# Fitting an antibody to a helix and loop on a YbaB/EbfC protein

This site poses a problem of mixed chemistry: exposed leucines and a proline lie among charged and polar side chains, so a binder has to cover greasy surface without stranding groups that need hydrogen bonds. The target was a YbaB/EbfC family DNA-binding protein from Micromonospora, and the binder was an antibody Fv. All structures and binding effects here came from computation, not measurement.

Target sequence: MNVESLRRICDDMVAAMTRAVEFAERAPHTEYEATSPGGEVTVRVSGAKELLEIQIDRRAKRTVDNLTLGELVTQTIRSAELLADDARAQLLDGTSIGGFAVGDVLRDPGELLSRFQPSR

Starting Fv: VH: QITLKESGPTLVKPTQTLTLTCSFSGFSLSTSNVQAGWIRQPPGKALEWLALILRSGKALHTTSLKTRLTISKDTSKNQVVLTMTNMDPVDTATYYCARMKAPEGGIFGPFDIWGQGTTVTVSS VL: ELVLTQPPSVSAAPGQKVTISCSGSSSTFRYLLVSWYQQLPGTAPKLLIYDNKRANSGIPDRFSGSKSGTSATLGITGLQTGDEADYYCGTGDYNNLAYVFGGGTELTVL

Here is the predicted structure of the unmutated complex.
Amino acid sequence: MNVESLRRICDDMVAAMTRAVEFAERAPHTEYEATSPGGEVTVRVSGAKELLEIQIDRRAKRTVDNLTLGELVTQTIRSAELLADDARAQLLDGTSIGGFAVGDVLRDPGELLSRFQPSR
Amino acid sequence: QITLKESGPTLVKPTQTLTLTCSFSGFSLSTSNVQAGWIRQPPGKALEWLALILRSGKALHTTSLKTRLTISKDTSKNQVVLTMTNMDPVDTATYYCARMKAPEGGIFGPFDIWGQGTTVTVSS
Amino acid sequence: ELVLTQPPSVSAAPGQKVTISCSGSSSTFRYLLVSWYQQLPGTAPKLLIYDNKRANSGIPDRFSGSKSGTSATLGITGLQTGDEADYYCGTGDYNNLAYVFGGGTELTVL
Repeated sequence: MNVESLRRICDDMVAAMTRAVEFAERAPHTEYEATSPGGEVTVRVSGAKELLEIQIDRRAKRTVDNLTLGELVTQTIRSAELLADDARAQLLDGTSIGGFAVGDVLRDPGELLSRFQPSR
Repeated sequence: QITLKESGPTLVKPTQTLTLTCSFSGFSLSTSNVQAGWIRQPPGKALEWLALILRSGKALHTTSLKTRLTISKDTSKNQVVLTMTNMDPVDTATYYCARMKAPEGGIFGPFDIWGQGTTVTVSS
Repeated sequence: ELVLTQPPSVSAAPGQKVTISCSGSSSTFRYLLVSWYQQLPGTAPKLLIYDNKRANSGIPDRFSGSKSGTSATLGITGLQTGDEADYYCGTGDYNNLAYVFGGGTELTVL
């Protein structure tokens, strides 16, 4: 490994660390919103996946039984978390270390692992 | 006008890996409310959903085939790619790609535009 | 895991009305939005109905969607021989993060 290659790796590491710090500082202050298919439940989470708000439509409060409403809330929380995960991966796009795209690894770590495992 | 076109082999042997490509014309995969998926249909049988790639690139797969399926997108080529490992004669089907238009804040919506499909036969 | 159940076949004479049902196995199905797809012989599926509304103005008014309780319904009035097709319902399963189609219904116009 020559000096130029080593310097590039070091520069990549500094850039990646800088972006990671920026993400960690920004994540609690970004918000992601999901809705149930019929609009019965709306959930907001932070980029750090903190649950910020659950809104239940007035009609849904009167017409949806408690068990089903709990399922809708759970499903909508999952949707909001999926949107937050998605944004985290996108935010790290353009970050690489030694030629590895960090955003792609966060998006699908299982796909990356399959590339390095022998086929059966 | 927005069109989708499937491409790939029409004949594969058992145990081989199938790779299918869906090319989009007239629309960009990078829009915030558009997703793409793959659906297959064995001869004379029902539609079977296989996989969906979200606008971000995160993949969802049908549970029964999750270990055999990989879906990815290349927004620069405006393409979605399906890979299915360890093909078997029972996987003989017509494979469709389709665009899903999910609502803001939602994960699922209708498959509003379909490709014409490509028939894949798995035979020795 | 959500299962969508459709009758295997329905038939009616030209000019008549037919309905095709789609029943969901999950308690949350009532609150899901349902799509209906038409597949003419030898062709790709085509979206007809989403959320009980025609997908676009090119879909004839005689196609309609409704949903009540745990059942969604596709209605077709003024049946024509060109309506002979397979019809599928579909929706998202938010518990398993998967899309689901019904088993399909073969419409015959006699």

HC and LC mark the antibody's heavy and light chains, and residues with neither label belong to the target. Numbering runs sequentially along each chain and follows no antibody scheme. Each variant was made from the running best, initially the starting Fv.

## The light chain around target Pro37 and Gln75

LC Leu33Asp put an acid in CDR-L1, where the leucine had rested against target Pro37. Built from the running best, this variant was the weaker predicted binder. It could not be placed reliably on the target, so its contacts were unknown. A carboxylate is costly to strip of water and probably made a poor partner for the proline ring.

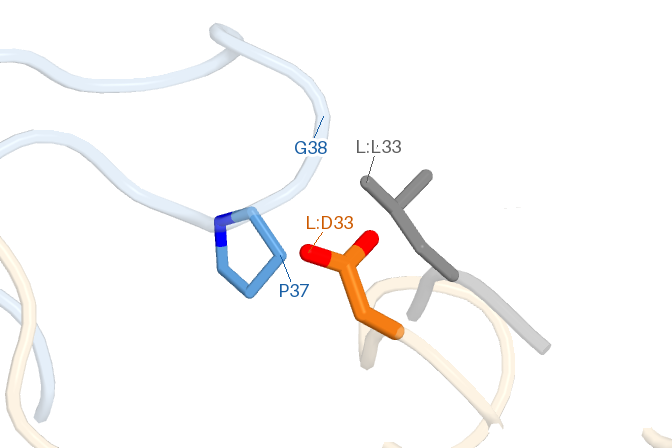
LC Leu33Asp beside target Pro37 and Gly38, with the old side chain in gray, the new one in orange and target residues in blue. The close-ups each come from a single predicted structure, whose polar contacts are dashed; some don't hold up in repeat predictions, and the text doesn't count them.

LC Tyr94Leu replaced a CDR-L3 tyrosine that lay against both Pro37 in the target's loop and Gln75 in its helix. Given this mutation, the model expected diminished binding. No trustworthy arrangement of the complex emerged. Leucine kept the hydrophobic character but may have lacked the reach and flat face to span both residues.

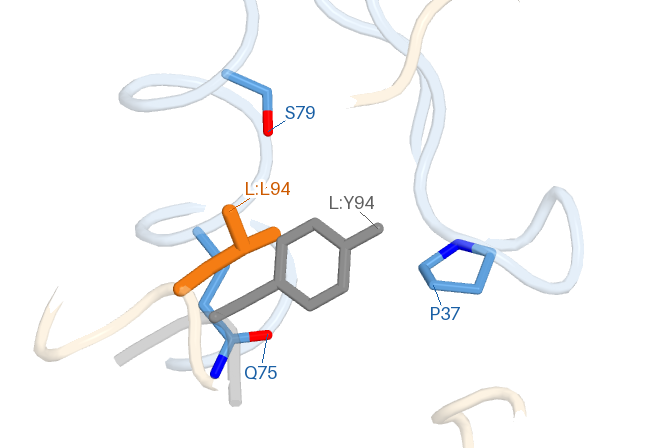
LC Tyr94Leu with target Pro37, Gln75 and Ser79.

LC Tyr94Glu exchanged the same bridging ring for a flexible, charged side chain. With glutamate there, predicted affinity fell. The binding geometry was again uncertain. Although glutamate can in principle hydrogen-bond to glutamine, it presumably offered little to replace the ring's packing.

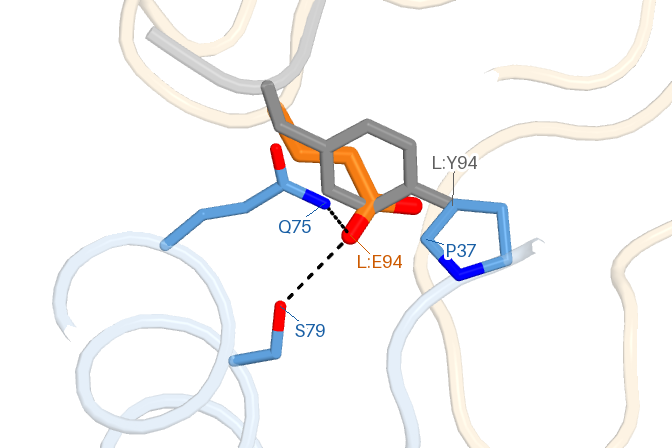
LC Tyr94Glu with target Pro37, Gln75 and Ser79.

LC Thr28Tyr enlarged a CDR-L1 residue that touched target Glu71 and Leu72 and hydrogen-bonded to Gln75. The variant was modelled as a weaker binder than the running best. There was no dependable structure to inspect, but tyrosine may have been too large to sit so near the helix, with its hydroxyl too far out to stand in for threonine's.

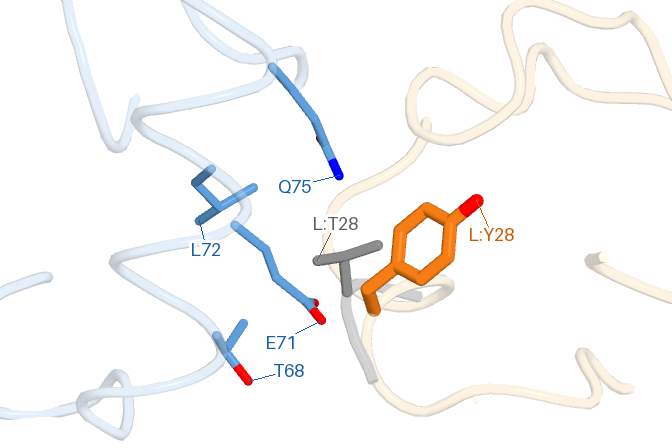
LC Thr28Tyr with target Thr68, Glu71, Leu72 and Gln75.

## The target loop between CDR-H3 and CDR-L3

HC Gly106Ile added a side chain in CDR-H3, where the glycine had made no lasting contact with the target. Here the model expected improved binding, and the variant became the running best. The isoleucine settled against target Thr35 and Pro37, while neighboring HC Ile107 gained contact with Leu83. The likely benefit was extra nonpolar packing beside the existing backbone hydrogen bond between HC Gly105 and target Thr35.

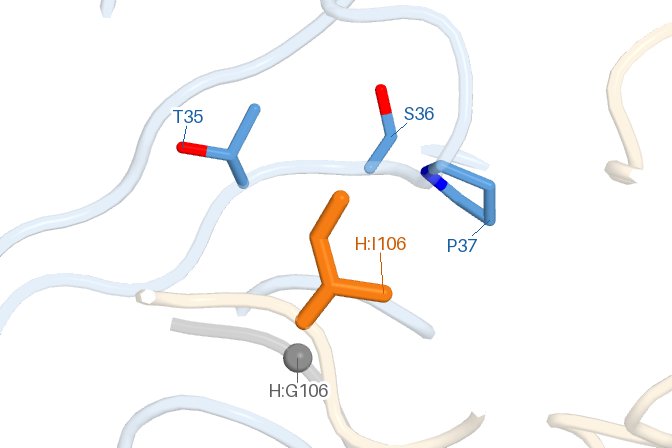
HC Gly106Ile with target Thr35, Ser36 and Pro37.

LC Tyr94Asn, made on this new background, put a short amide in place of the ring that had covered target Pro37 and Gln75. Predicted affinity dropped sharply. The model found no convincing way to seat the antibody. With nonpolar, acidic and neutral polar replacements all losing ground, the simplest inference was that tyrosine's size and aromatic shape mattered.

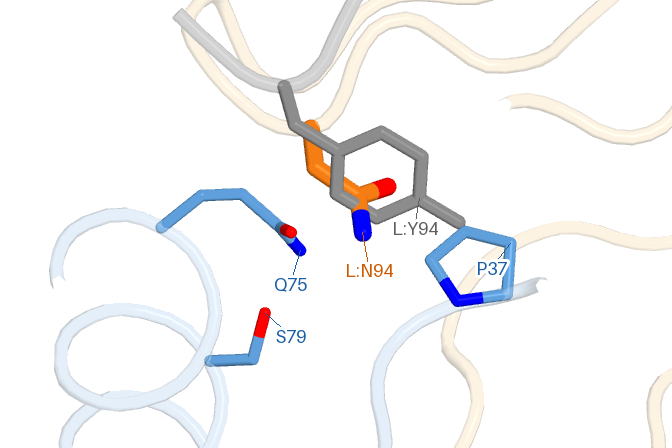
LC Tyr94Asn with target Pro37, Gln75 and Ser79.

## The target helix from Gln75 to Leu83

LC Asn95Pro altered a CDR-L3 residue that hydrogen-bonded to target Gln75 through its side chain and to Arg78 through its backbone. Against the running best, this was the weaker binder in the prediction. Proline still touched Gln75 but made neither bond, and LC Thr28 lost contact with Leu72. Packing alone apparently could not replace the polar interactions.

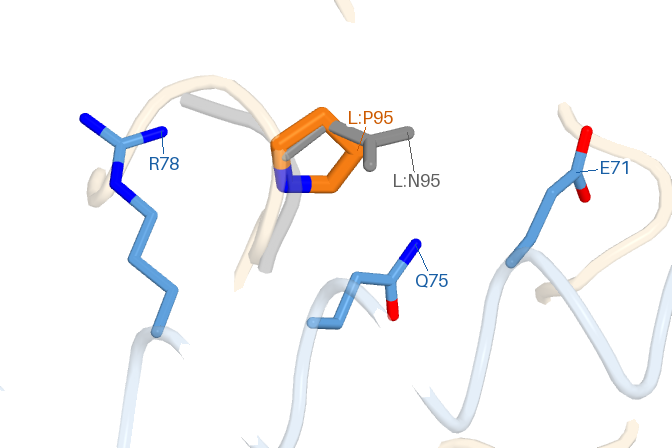
LC Asn95Pro with target Glu71, Gln75 and Arg78.

HC Ile107His placed a polar ring where the CDR-H3 isoleucine had nestled against target Ser79, Leu82 and Leu83. Binding was expected to diminish. Histidine hydrogen-bonded to Ser79 and still touched it and Leu82, but gave up Leu83. Packing also disappeared between HC Leu54 and Leu82, HC Ile106 and Pro37, and LC Thr28 and Leu72. The new bond seemed to come at the price of a poorer fit across the interface.

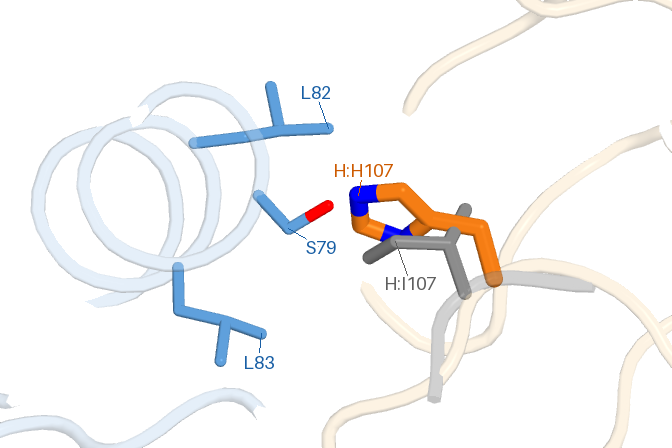
HC Ile107His with target Ser79, Leu82 and Leu83.

LC Asn95Phe substituted an aromatic ring for the asparagine bonded to target Gln75 and Arg78. With this change, computed affinity went down. The backbone bond to Arg78 survived, but the Gln75 bond was lost, as was the contact between LC Thr28 and Leu72. The likely cost was that phenylalanine had no polar group to offer the glutamine.

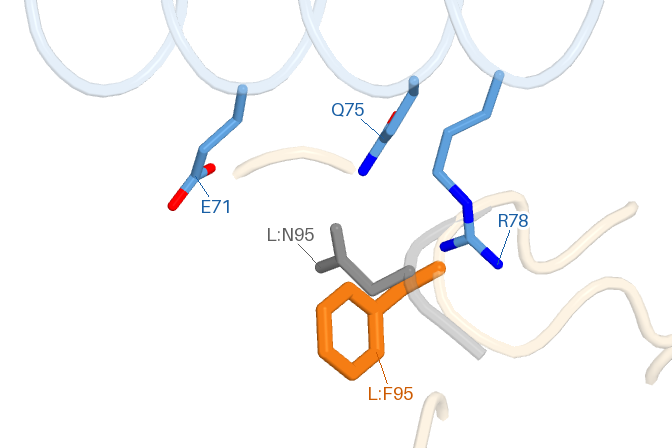
LC Asn95Phe with target Glu71, Gln75 and Arg78.

LC Asn95Gln kept the amide that had engaged target Gln75 but moved it out by one methylene. The result was a weaker predicted binder than the running best. This position retained only its backbone bond to Arg78, suggesting that the amide had to sit at asparagine's distance to meet Gln75.

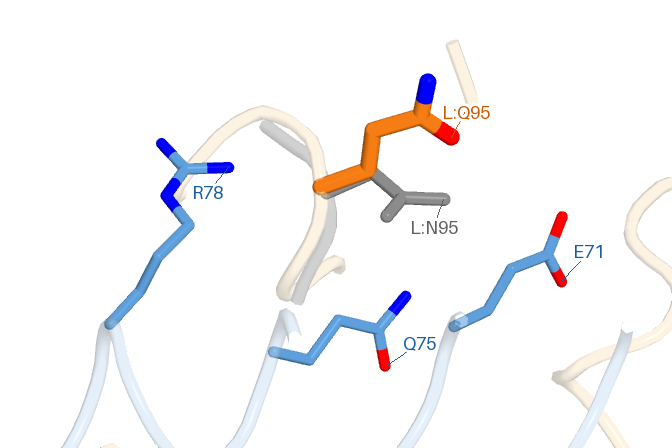
LC Asn95Gln with target Glu71, Gln75 and Arg78.

LC Leu97Phe enlarged a CDR-L3 leucine that had no consistent contact with the target. Given the phenylalanine, the model expected stronger binding, and the mutation joined HC Gly106Ile in the running best. The ring lay across target Arg78, Ser79 and Leu82. Its extra reach and broad face probably let it cover a stretch of helix that leucine had missed.

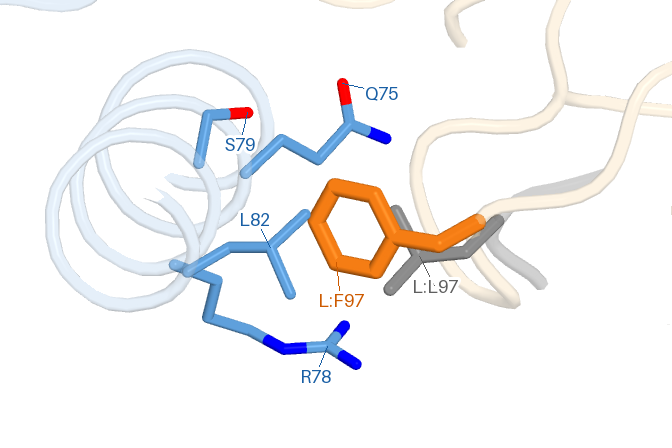
LC Leu97Phe with target Gln75, Arg78, Ser79 and Leu82.

## CDR-L1 and the helix from Glu71 onward

LC Leu32Phe made the same substitution in CDR-L1, where the leucine only grazed target Pro37. Affinity was predicted to fall. The ring merely brushed Gln75, while LC Ser27 lost its hydrogen bond to Glu71, LC Thr28 its contact with Leu72, and LC Tyr31 its contact with Glu40. The added bulk probably displaced a loop that was already engaged.

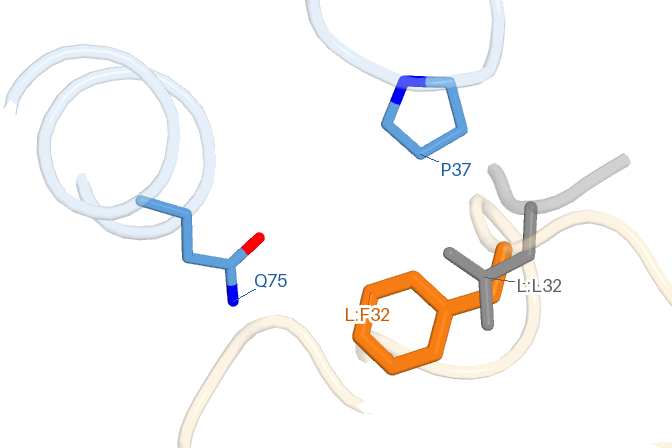
LC Leu32Phe with target Pro37 and Gln75.

HC Ile107Thr put a smaller, polar residue in place of the isoleucine, which in the current running best touched target Ser79 and Leu83. This variant was the weaker binder in the model. Threonine made only glancing contact with Ser79 and no longer packed against Leu83. It preserved the beta branch, but its hydroxyl was presumably ill suited to a partly hydrophobic patch.

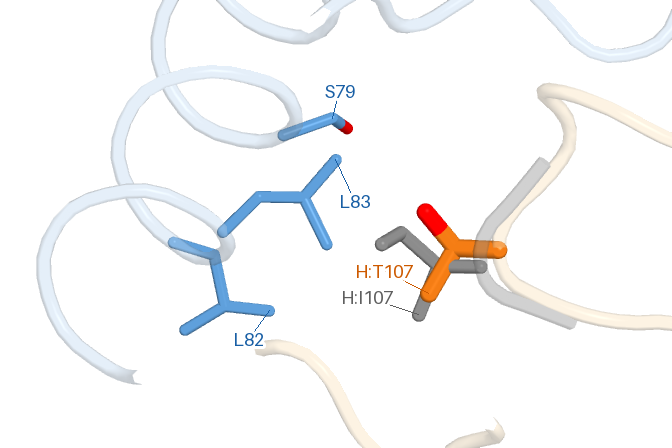
HC Ile107Thr with target Ser79, Leu82 and Leu83.

LC Asn95Arg introduced a long cation at the position bonded to target Gln75 and Arg78. The model expected reduced binding. Arginine formed a salt bridge with Glu71 and kept the backbone bond to Arg78, but lost the bond to Gln75. Every replacement tried here shared that loss, suggesting that even a new charge pair could not make up for it.

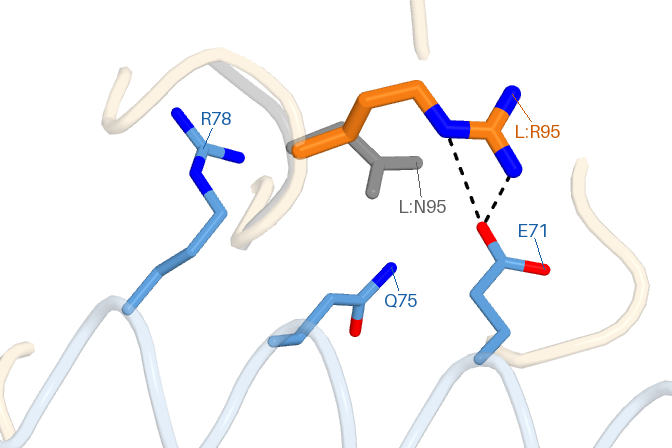
LC Asn95Arg with target Glu71, Gln75 and Arg78.

HC Ile107Val trimmed one carbon from the side chain lying against target Ser79 and Leu83. With valine, predicted affinity rose, and the variant became the running best. Both contacts were retained, and the visible changes were in CDR-H2. There, HC Ser56 gained a hydrogen bond to the backbone of Leu82 and contact with Leu83, and traded its packing against Asp86 for a backbone-to-backbone hydrogen bond. A smaller but still nonpolar residue may have let the neighboring loop seat more closely.

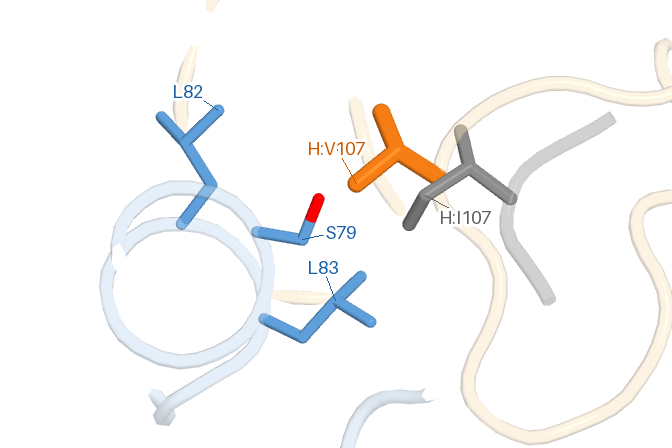
HC Ile107Val with target Ser79, Leu82 and Leu83.

## The whole interface

The best design overall carried HC Gly106Ile + HC Ile107Val + LC Leu97Phe. It was predicted to bind far better than the starting Fv, and its interface was modelled with confidence.

Final Fv: VH: QITLKESGPTLVKPTQTLTLTCSFSGFSLSTSNVQAGWIRQPPGKALEWLALILRSGKALHTTSLKTRLTISKDTSKNQVVLTMTNMDPVDTATYYCARMKAPEGIVFGPFDIWGQGTTVTVSS VL: ELVLTQPPSVSAAPGQKVTISCSGSSSTFRYLLVSWYQQLPGTAPKLLIYDNKRANSGIPDRFSGSKSGTSATLGITGLQTGDEADYYCGTGDYNNFAYVFGGGTELTVL

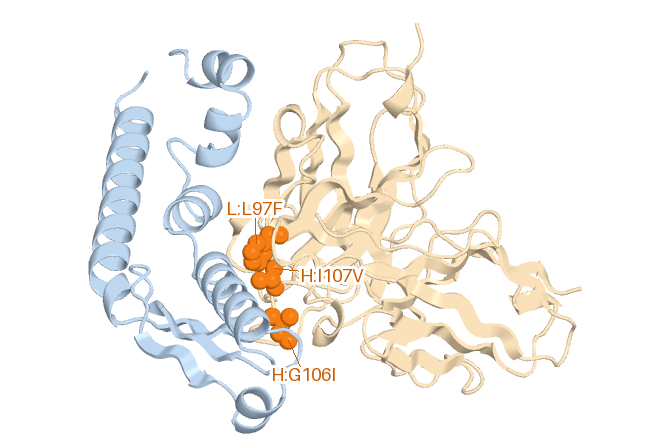
The final complex, with the target in pale blue, the binder in pale orange and the side chains from HC Gly106Ile + HC Ile107Val + LC Leu97Phe as orange spheres.

For this target, the predictions favored nonpolar coverage of two patches. Around Pro37, that meant aliphatic side chains at HC 106 and LC 33, with LC Tyr94 bridging to Gln75. From Arg78 to Leu83, it meant an aromatic ring at LC 97 and a compact hydrophobe at HC 107, with HC Leu54 and HC Leu60 also meeting Leu82. Between the patches, the preference was for small polar residues: asparagine at LC 95 to hydrogen-bond to Gln75, and threonine at LC 28 beside Glu71. The broad packing of LC Tyr31 and the backbone bond from HC Gly105 to Thr35 were present in both the starting and final models, although neither position was varied.

The predictions disfavored an acid next to Pro37, nonaromatic replacements for LC Tyr94, bulky rings at LC 28 or LC 32, and polar side chains at HC 107. They also argued against gaining a hydrogen bond or salt bridge at the expense of established contacts.